Side-chain substitutions in a nanobody directed at the copper resistance protein CopC

A surface made of β-strands and lysine-bearing loops poses a mixed chemical problem. Exposed backbone groups need hydrogen-bond partners, nonpolar side chains favor burial, and charges are costly to remove from water. The site studied here, on CopC from Sphingomonadaceae, presented all of these to a 122-residue nanobody. Every structure and every effect on binding described below was inferred by computation, and none was observed experimentally.

Target sequence, possibly one domain of the protein: MGKVTTIKLQFSEKLIAATVRADLVMTGMPGMTDHPPMKIAIGSALGKDGKSMTLIPKRALAPGTYRVTWSAAGADTHRKGSDFAFTVK

Starting nanobody: QVQLQESGGGLVQAGGSLRLSCAASGTTDSIGIMGWYRQAPGKEREFVATISYLGDTIYADSVKGRFTISRDNAKNTVYLQMNSLKPEDTAVYYCAVLDEDNLGTGSDFDYWGQGTQVTVSS

Predicted starting complex, target first:
């Protein structure tokens, strides 16, 4: 079976669920050097205390490199965001 | 530690309905996300739907408007109401659970059920 991968993020403050935006892109595969980045459909959900976010890919993630970009508003209504990369083996 | 018991699969005519259930037992204090995946013969397992403890739902595009996921937090049970079934919905449906306390990028779901067969005839 293909590997099902979840992406969990932890924050120091509660986030406003309606403001959550996230994108997942596959940036590379083993042995492939010239393919364009490919967007992966995902959904998001906040944890019980509103201080964590779980991203659920809508398909299994193939081995390769990925980049997450996310943004959300906290209790002070200012938007926060970042990006990071990870590898699926 | 957590056991998942699926039920509700079967054979149904196209256009019909089925309701799947999956009860989690054992140590269940930290169940955060429950959901359903499916696998048709010769294909990879694919996402169907998830529901968080707070009720946030995520659906695959192919099932939006036809399937409804719900959960009973007191019973640690997730349900999938499948309406307007099509032959392409034929698959083994797997219940999945993600522990609220597990953190990290790249984690699989913590627990999987054995699967229940859904067959939709034309």
């Amino acid at each position: 079976m293909g590997k099902v991968t979840t992406i969990k993020l932890q924050f120091s403050e509660k986030l406003i669920a309606a403001t959550v935006r996230a994108d997942l892109v596959m940036t590379g595969m083993p042995g492939m050097t010239d393919h364009p980045p490919m967007k992966i459909a995902i959904g998001s959900a906040l944890g019980k205390d509103g201080k964590s976010m779980t991203l659920i890919p809508k398909r299994a993630l193939a081995p390769g490199t990925y980049r997450v970009t996310w943004s959300a508003a906290g209790a002070d209504t200012h938007r926060k965001g970042s990006d990071f990369a990870f590898t699926v083996k | 530690q957590v056991q998942l018991q699926e039920s509700g699969g079967g054979l149904v005519q196209a256009g019909g309905s089925l309701r799947l259930s999956c009860a989690a037992s054992g140590t269940t204090d930290s169940i955060g996300i429950m959901g359903w995946y499916r696998q048709a013969p010769g294909k990879e397992r694919e996402f169907v739907a998830t529901i968080s403890y707070l009720g946030d739902t995520i659906y695959a595009d192919s099932v939006k408007g036809r399937f409804t996921i719900s959960r009973d937090n007191a019973k640690n049970t997730v349900y999938l109401q499948m309406n307007s079934l099509k032959p392409e919905d034929t698959a083994v449906y797997y219940c999945a659970v993600l522990d609220e306390d597990n953190l990290g990028t790249g984690s699989d779901f913590d627990y999987w059920g054995q699967g229940t067969q859904v067959t939709v005839s034309s």

Numbering runs sequentially along each chain rather than by an antibody scheme. Target residues are always marked as such, and all others belong to the nanobody. In the starting model, CDR3 lay along the target strand from T6 to K8, CDR2 met the target stretch from G43 to K48, and framework residues covered target M1, V4, I56 and K58. Each trial was made from, and compared with, the best design up to that point, termed the baseline.

Trial 1. Y53R in CDR2 and L98K in CDR3 replaced residues that rested against target K48 and T6, respectively. Predicted affinity fell sharply. The variant could not be placed reliably on the target. Added positive charge may have been unwelcome at a lysine-bearing site, although the two substitutions could not be judged separately.

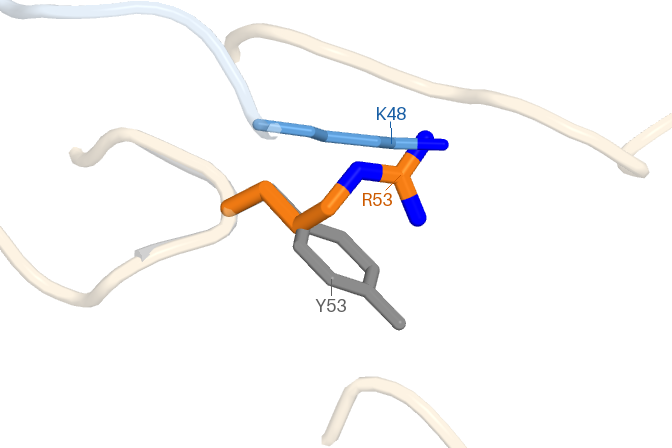
Y53R beside target K48, with the variant laid onto the earlier pose; in close-ups the old side chain is gray, the new one orange and target residues blue. Only one of the repeated predictions is pictured each time, with dashes for its possible hydrogen bonds; the description keeps to bonds found in a majority of the models.

Trial 2. L54N exchanged a CDR2 leucine that lay against target K48 for a polar amide. Predicted affinity decreased, and the binding geometry became uncertain. Loss of nonpolar contact with the lysine's hydrocarbon stem was a possible cause.

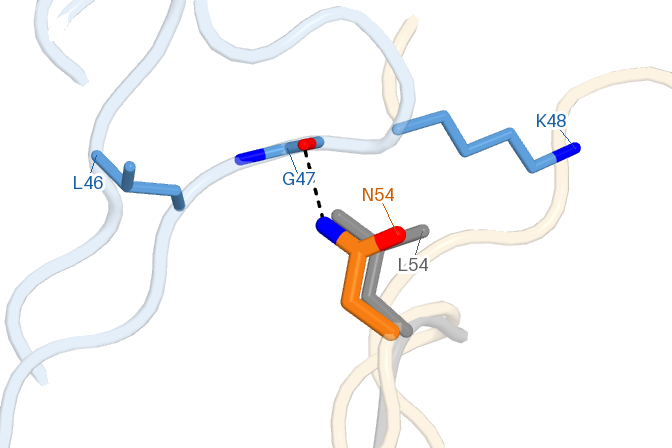
L54N with target L46, G47 and K48.

Trial 3. L54N, again removing the leucine beside target K48, was combined with T105I, at a CDR3 threonine touching target I7 and F86. Predicted affinity rose, and the variant became the baseline. N54 hydrogen-bonded to the backbone of target G47, and I105 reached target F84 as well as I7 and F86, while D29 lost its backbone hydrogen bond to target K48. Since only T105I distinguished this variant from that of trial 2, it accounted for the difference, probably because isoleucine suited the hydrophobic patch better than a hydroxyl-bearing side chain.

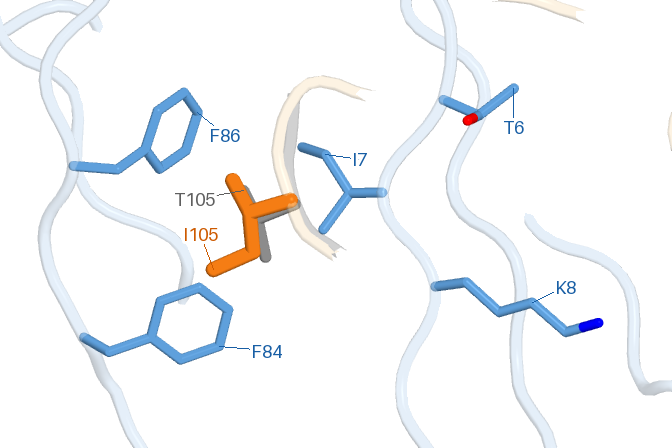
T105I with target I7, F84 and F86, and the neighboring T6 and K8.

Trial 4. D56N altered a CDR2 residue that only grazed target A45 and L46, and G104V replaced a CDR3 glycine whose backbone hydrogen-bonded to that of target K8. A large decrease in predicted affinity followed, with no dependable model of the complex. Valine may have obstructed the close approach of the backbones, but a contribution from D56N could not be excluded.

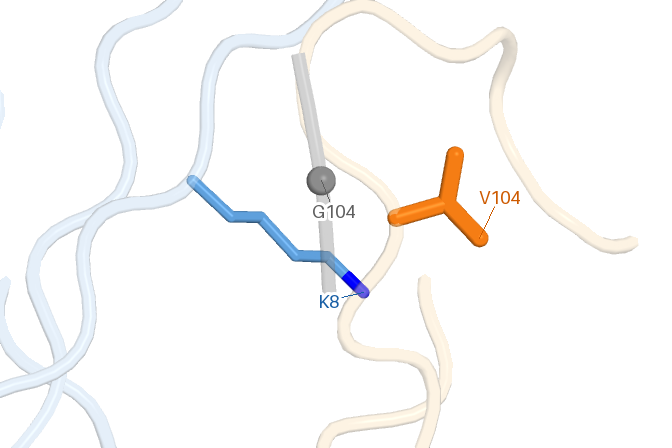
G104V beside target K8.

Trial 5. I33N changed a CDR1 residue in contact with target T54 and I56, while D108N changed a CDR3 aspartate hydrogen-bonded to target T5. Predicted affinity dropped steeply, and the orientation of the nanobody was unresolved. Either burying an amide in place of isoleucine or neutralizing the aspartate could have been responsible.

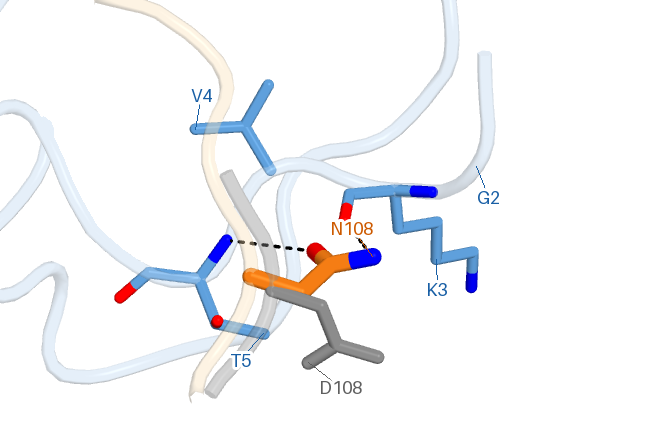
D108N with target G2, K3, V4 and T5.

Trial 6. D56H replaced the aspartate at the edge of target A45 and L46, and L98V shortened the leucine lying against target T6. Predicted affinity fell. H56 merely brushed target S44 and A45, and V98 touched target K8 instead of T6. D110 gained a salt bridge to target K8, but the hydrogen bonds from N54 to target G47 and from the E100 backbone to target K8 disappeared. These losses may have outweighed the new ion pair.

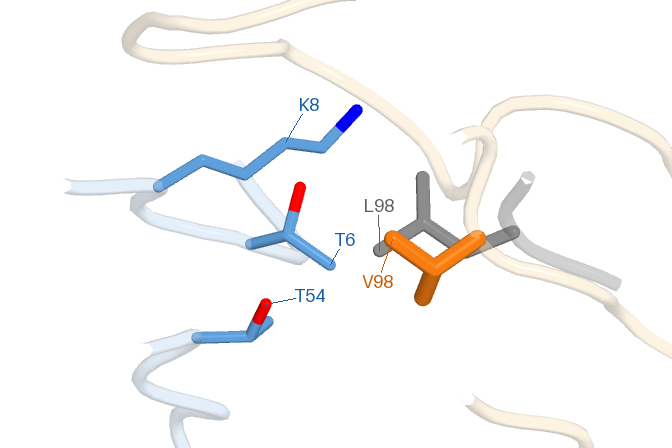
L98V with target T6, K8 and T54.

Trial 7. L98I moved the branch point of the side chain that contacted target T6, leaving its size unchanged. The result was a decrease in predicted affinity. I98 still touched target T6, so the contacts offered no explanation, although branching nearer the backbone may have fitted the loop less well.

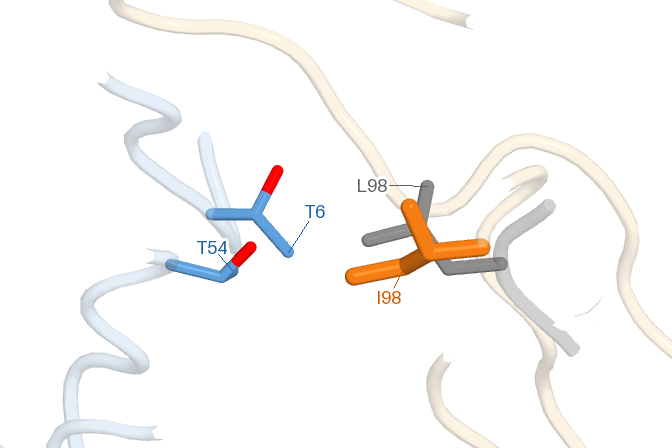
L98I with target T6 and T54.

Trial 8. I33M replaced the isoleucine against target T54 and I56, and Y59I replaced a CDR2 tyrosine that made a backbone hydrogen bond to target K58. Predicted affinity increased, and both substitutions were carried forward. M33 kept the same partners, whereas I59 had only marginal contact with target K58. Elsewhere, F109 reached target I56 and G106 lost its backbone pairing with target T6. Flexible methionine may have allowed closer packing around target I56, but neither substitution was tested alone.

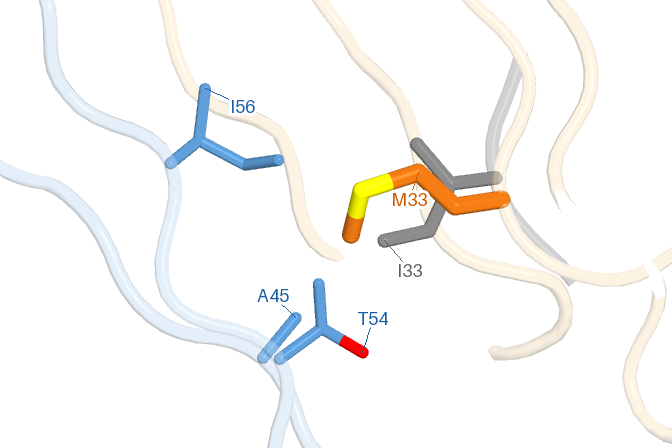
I33M with target A45, T54 and I56.

Trial 9. N54W enlarged the residue hydrogen-bonded to the backbone of target G47, and D108S shortened the one hydrogen-bonded to target T5. Predicted affinity fell markedly. W54 hydrogen-bonded to the backbone of target G47 and K48 and lay against the lysine, but S108 only skimmed the target's N-terminal segment, and E100 came close to target D49. The lost bond at position 108 and repulsion between the acids may have exceeded any benefit from tryptophan.

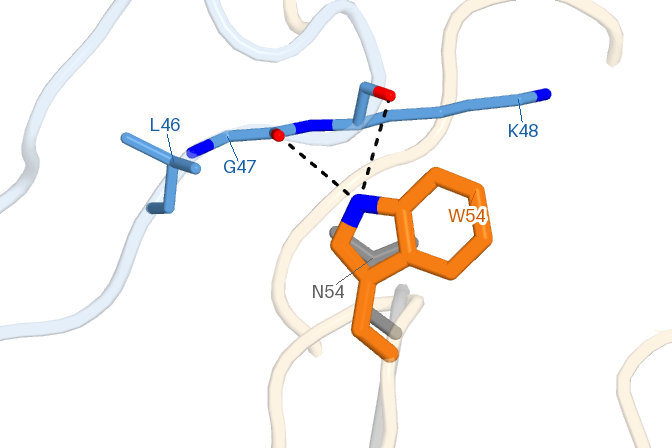
N54W with target L46, G47 and K48.

Trial 10. L98V, at the contact with target T6, was paired with F109E. F109, in CDR3, had covered target T5, T6 and I56 and made a backbone hydrogen bond to target T5. Predicted affinity decreased greatly, and no trustworthy complex emerged. A carboxylate would be costly to bury against this uncharged surface, though the valine may have shared the blame.

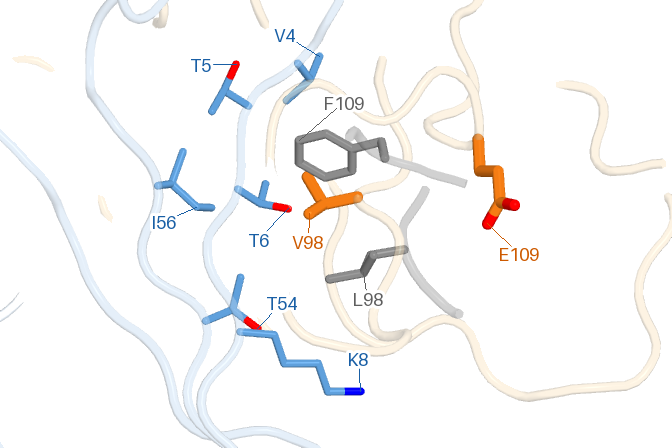
L98V and F109E with target V4, T5, T6, K8, T54 and I56.

Trial 11. T50F placed an aromatic ring at a CDR2 position that had scarcely reached target I56. There was a large fall in predicted affinity. F50 did contact target I56, and M33 gained target A45, but Y37 lost its contact with target T5. The ring may have wedged the surfaces out of alignment, so that added contact did not mean a better fit.

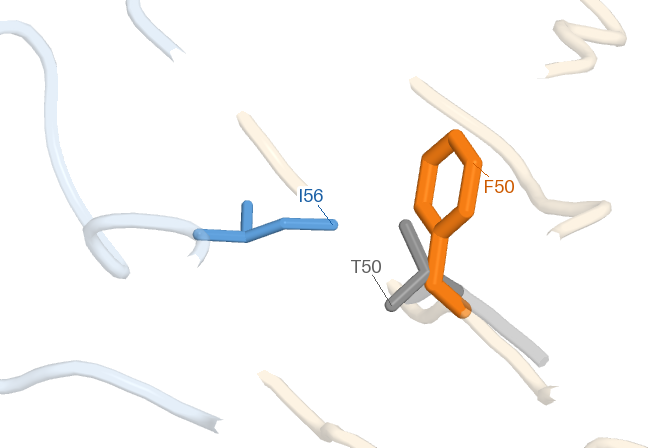
T50F beside target I56.

Trial 12. E100W replaced a CDR3 glutamate that lay against target G47 and K48 and hydrogen-bonded to the backbone of the latter. Predicted affinity declined sharply, and the model gave no credible placement. Tryptophan probably introduced too much bulk while removing a negative charge suited to the nearby target lysines.

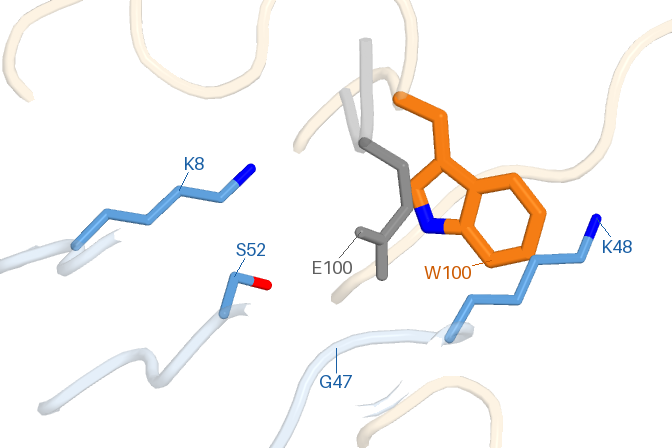
E100W with target K8, G47, K48 and S52, with the variant laid onto the earlier pose.

Trial 13. I58P altered a CDR2 residue spanning target G43, S44 and I56, and G106R altered a CDR3 glycine lightly touching target T6 and I7. The pair brought a steep decrease in predicted affinity and left the binding mode undefined. Proline could have distorted the CDR2 strand, and arginine could have crowded CDR3 away from the target.

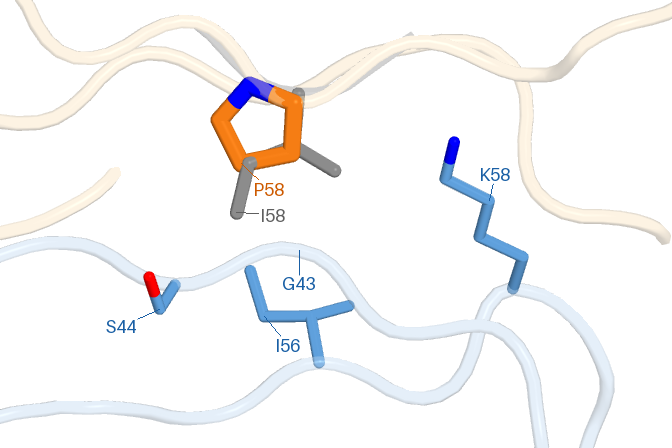
I58P with target G43, S44, I56 and K58.

Trial 14. D108H changed only the aspartate hydrogen-bonded to target T5. Predicted affinity fell by a wide margin. That bond gave way to a backbone hydrogen bond with target T6. Together with the paired substitutions to asparagine and serine, this suggested that a short acidic side chain suited the position, perhaps by helping to shape CDR3.

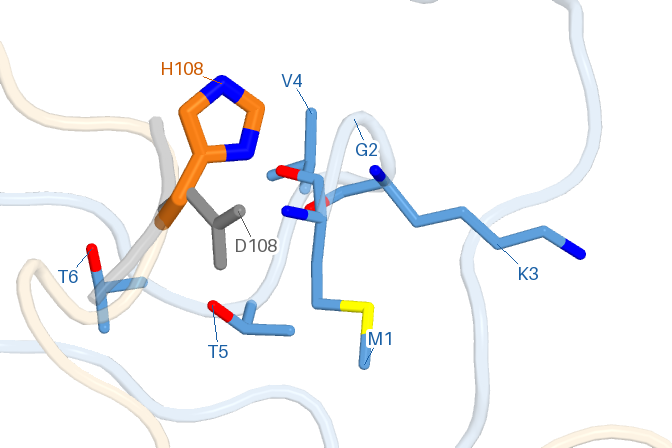
D108H with the target segment from M1 to T6.

Trial 15. F109W enlarged the ring that covered target T5, T6 and I56, at a residue whose backbone also bonded to target T5. Predicted affinity rose, making this variant the baseline. W109 contacted target T6 and I56, while the hydrogen bonds from positions 107, 108 and 109 to target T5 were lost. Y37 shifted from target T5 to V4, E44 hydrogen-bonded to the backbone of target G2, and L103 met target K8. The larger ring probably filled the space better and resettled the target's N-terminal segment. The D108 bond itself thus appeared dispensable in this arrangement.

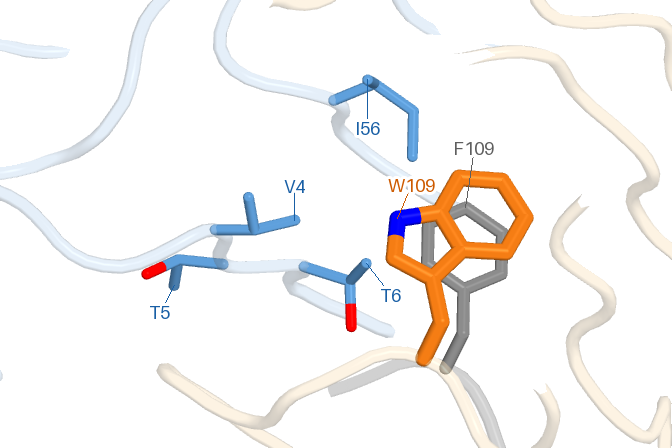
F109W with target V4, T5, T6 and I56.

Trial 16. G104S added a small side chain to the glycine paired with the backbone of target K8. Predicted affinity decreased heavily, and the complex could not be modelled with assurance. As with valine in trial 4, the position may have lacked room for a side chain or required a backbone conformation favored by glycine.

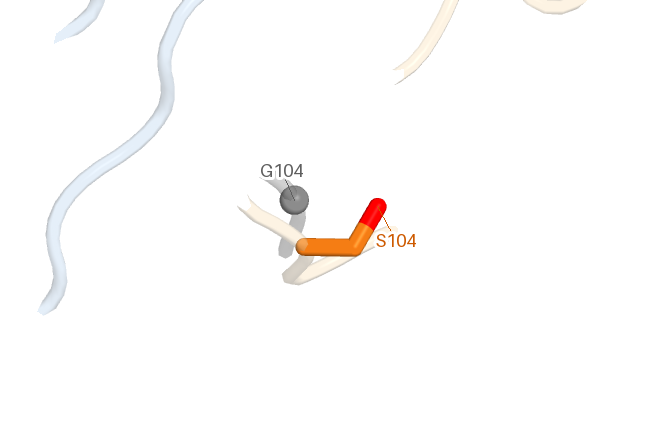
G104S, with no target residue close enough to be drawn.

Trial 17. I59Y restored tyrosine at a position just touching target K58, and L98I changed the leucine against target T6. Predicted affinity fell substantially. Y59 stayed peripheral, while I98 touched target T6 and K8. New contacts appeared, including a hydrogen bond from Y37 to the backbone of target T5, but Y37 left target V4 and E44 left target M1 and G2. Disturbance of this framework contact was a plausible cause, though it could not be assigned to either substitution.

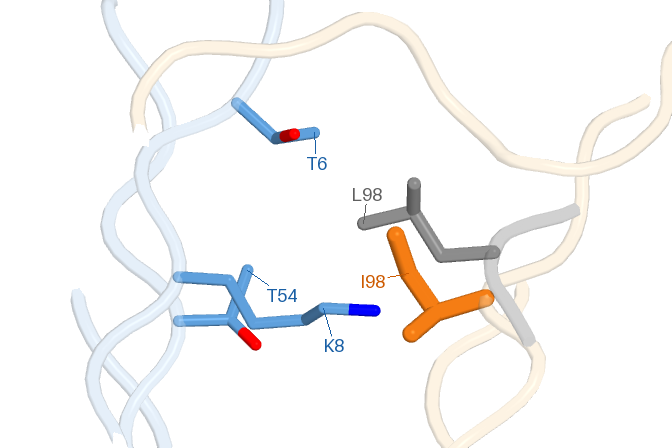
L98I with target T6, K8 and T54.

Trial 18. L98I and G104S together altered the contact with target T6 and the backbone pairing with target K8. The decrease in predicted affinity was large. I98 moved to target K8 and T54, S104 made no persistent target contact, and Y37 and E44 lost the same partners as in trial 17. Hydrogen bonds gained by D29, Y37 and D108 apparently did not compensate for a displaced CDR3.

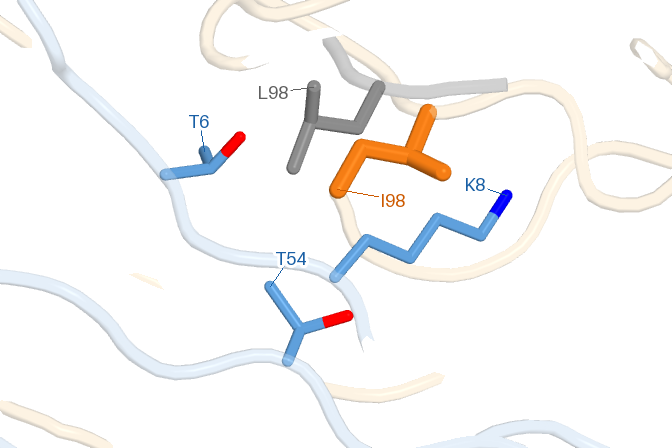
L98I, shown from the paired variant, with target T6, K8 and T54.

Trial 19. L98I was made alone, now alongside M33, I59 and W109, at the leucine contacting target T6. Predicted affinity fell strongly. I98 touched target T6 and K8, and D110 formed a salt bridge with target K8, but E44 lost target M1 and G2, and D61 lost its salt bridge to target K58. A small change in branching seemed to unsettle distant contacts, and it could have sufficed to explain the fall in trial 17.

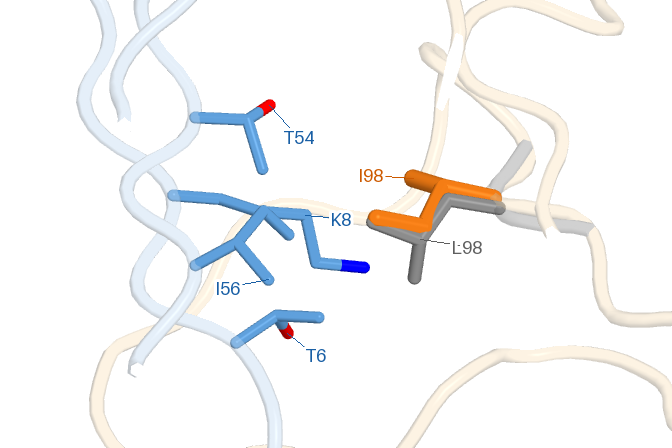
L98I with target T6, K8, T54 and I56.

The best design was that of trial 15, carrying I33M, L54N, Y59I, T105I and F109W. Its predicted affinity was far higher than that of the starting nanobody, and its interface was modelled with confidence.

Final nanobody: QVQLQESGGGLVQAGGSLRLSCAASGTTDSIGMMGWYRQAPGKEREFVATISYNGDTIIADSVKGRFTISRDNAKNTVYLQMNSLKPEDTAVYYCAVLDEDNLGIGSDWDYWGQGTQVTVSS

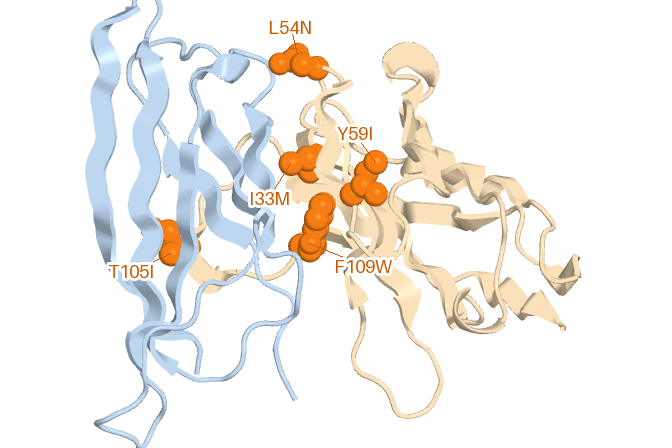
The whole final complex, with the target pale blue, the nanobody pale orange and side chains that differ from the start as orange spheres.

For this target, the predictions favored a CDR3 that paired its backbone with target T6 and K8 through G104, G106 and S107, with glycine specifically retained at position 104. Around this pairing they favored well-fitted hydrophobic side chains: isoleucine at 105 against target I7, L9, F84 and F86, tryptophan at 109 against target T6 and I56, and leucine at 98 against target T6. Acidic residues complemented the target's lysines, with E100 bridging to target K8 and D61 to target K58, and aspartate remained the preferred residue at 108. Support came from M33 against target T54, I58 against target G43, S44 and I56, Y53 and N54 at the target's G47–K48 loop, and framework residues around target M1 to V4. M33 and I59 were favored only as a pair, and N54 only with I105.

The predictions disfavored β-branching at 98, serine at 104, histidine at 108 and aromatic bulk at 50 or 100. On the weaker evidence of paired substitutions, they also argued against adding positive charge, placing polar groups at 33 or 109, and introducing proline at 58.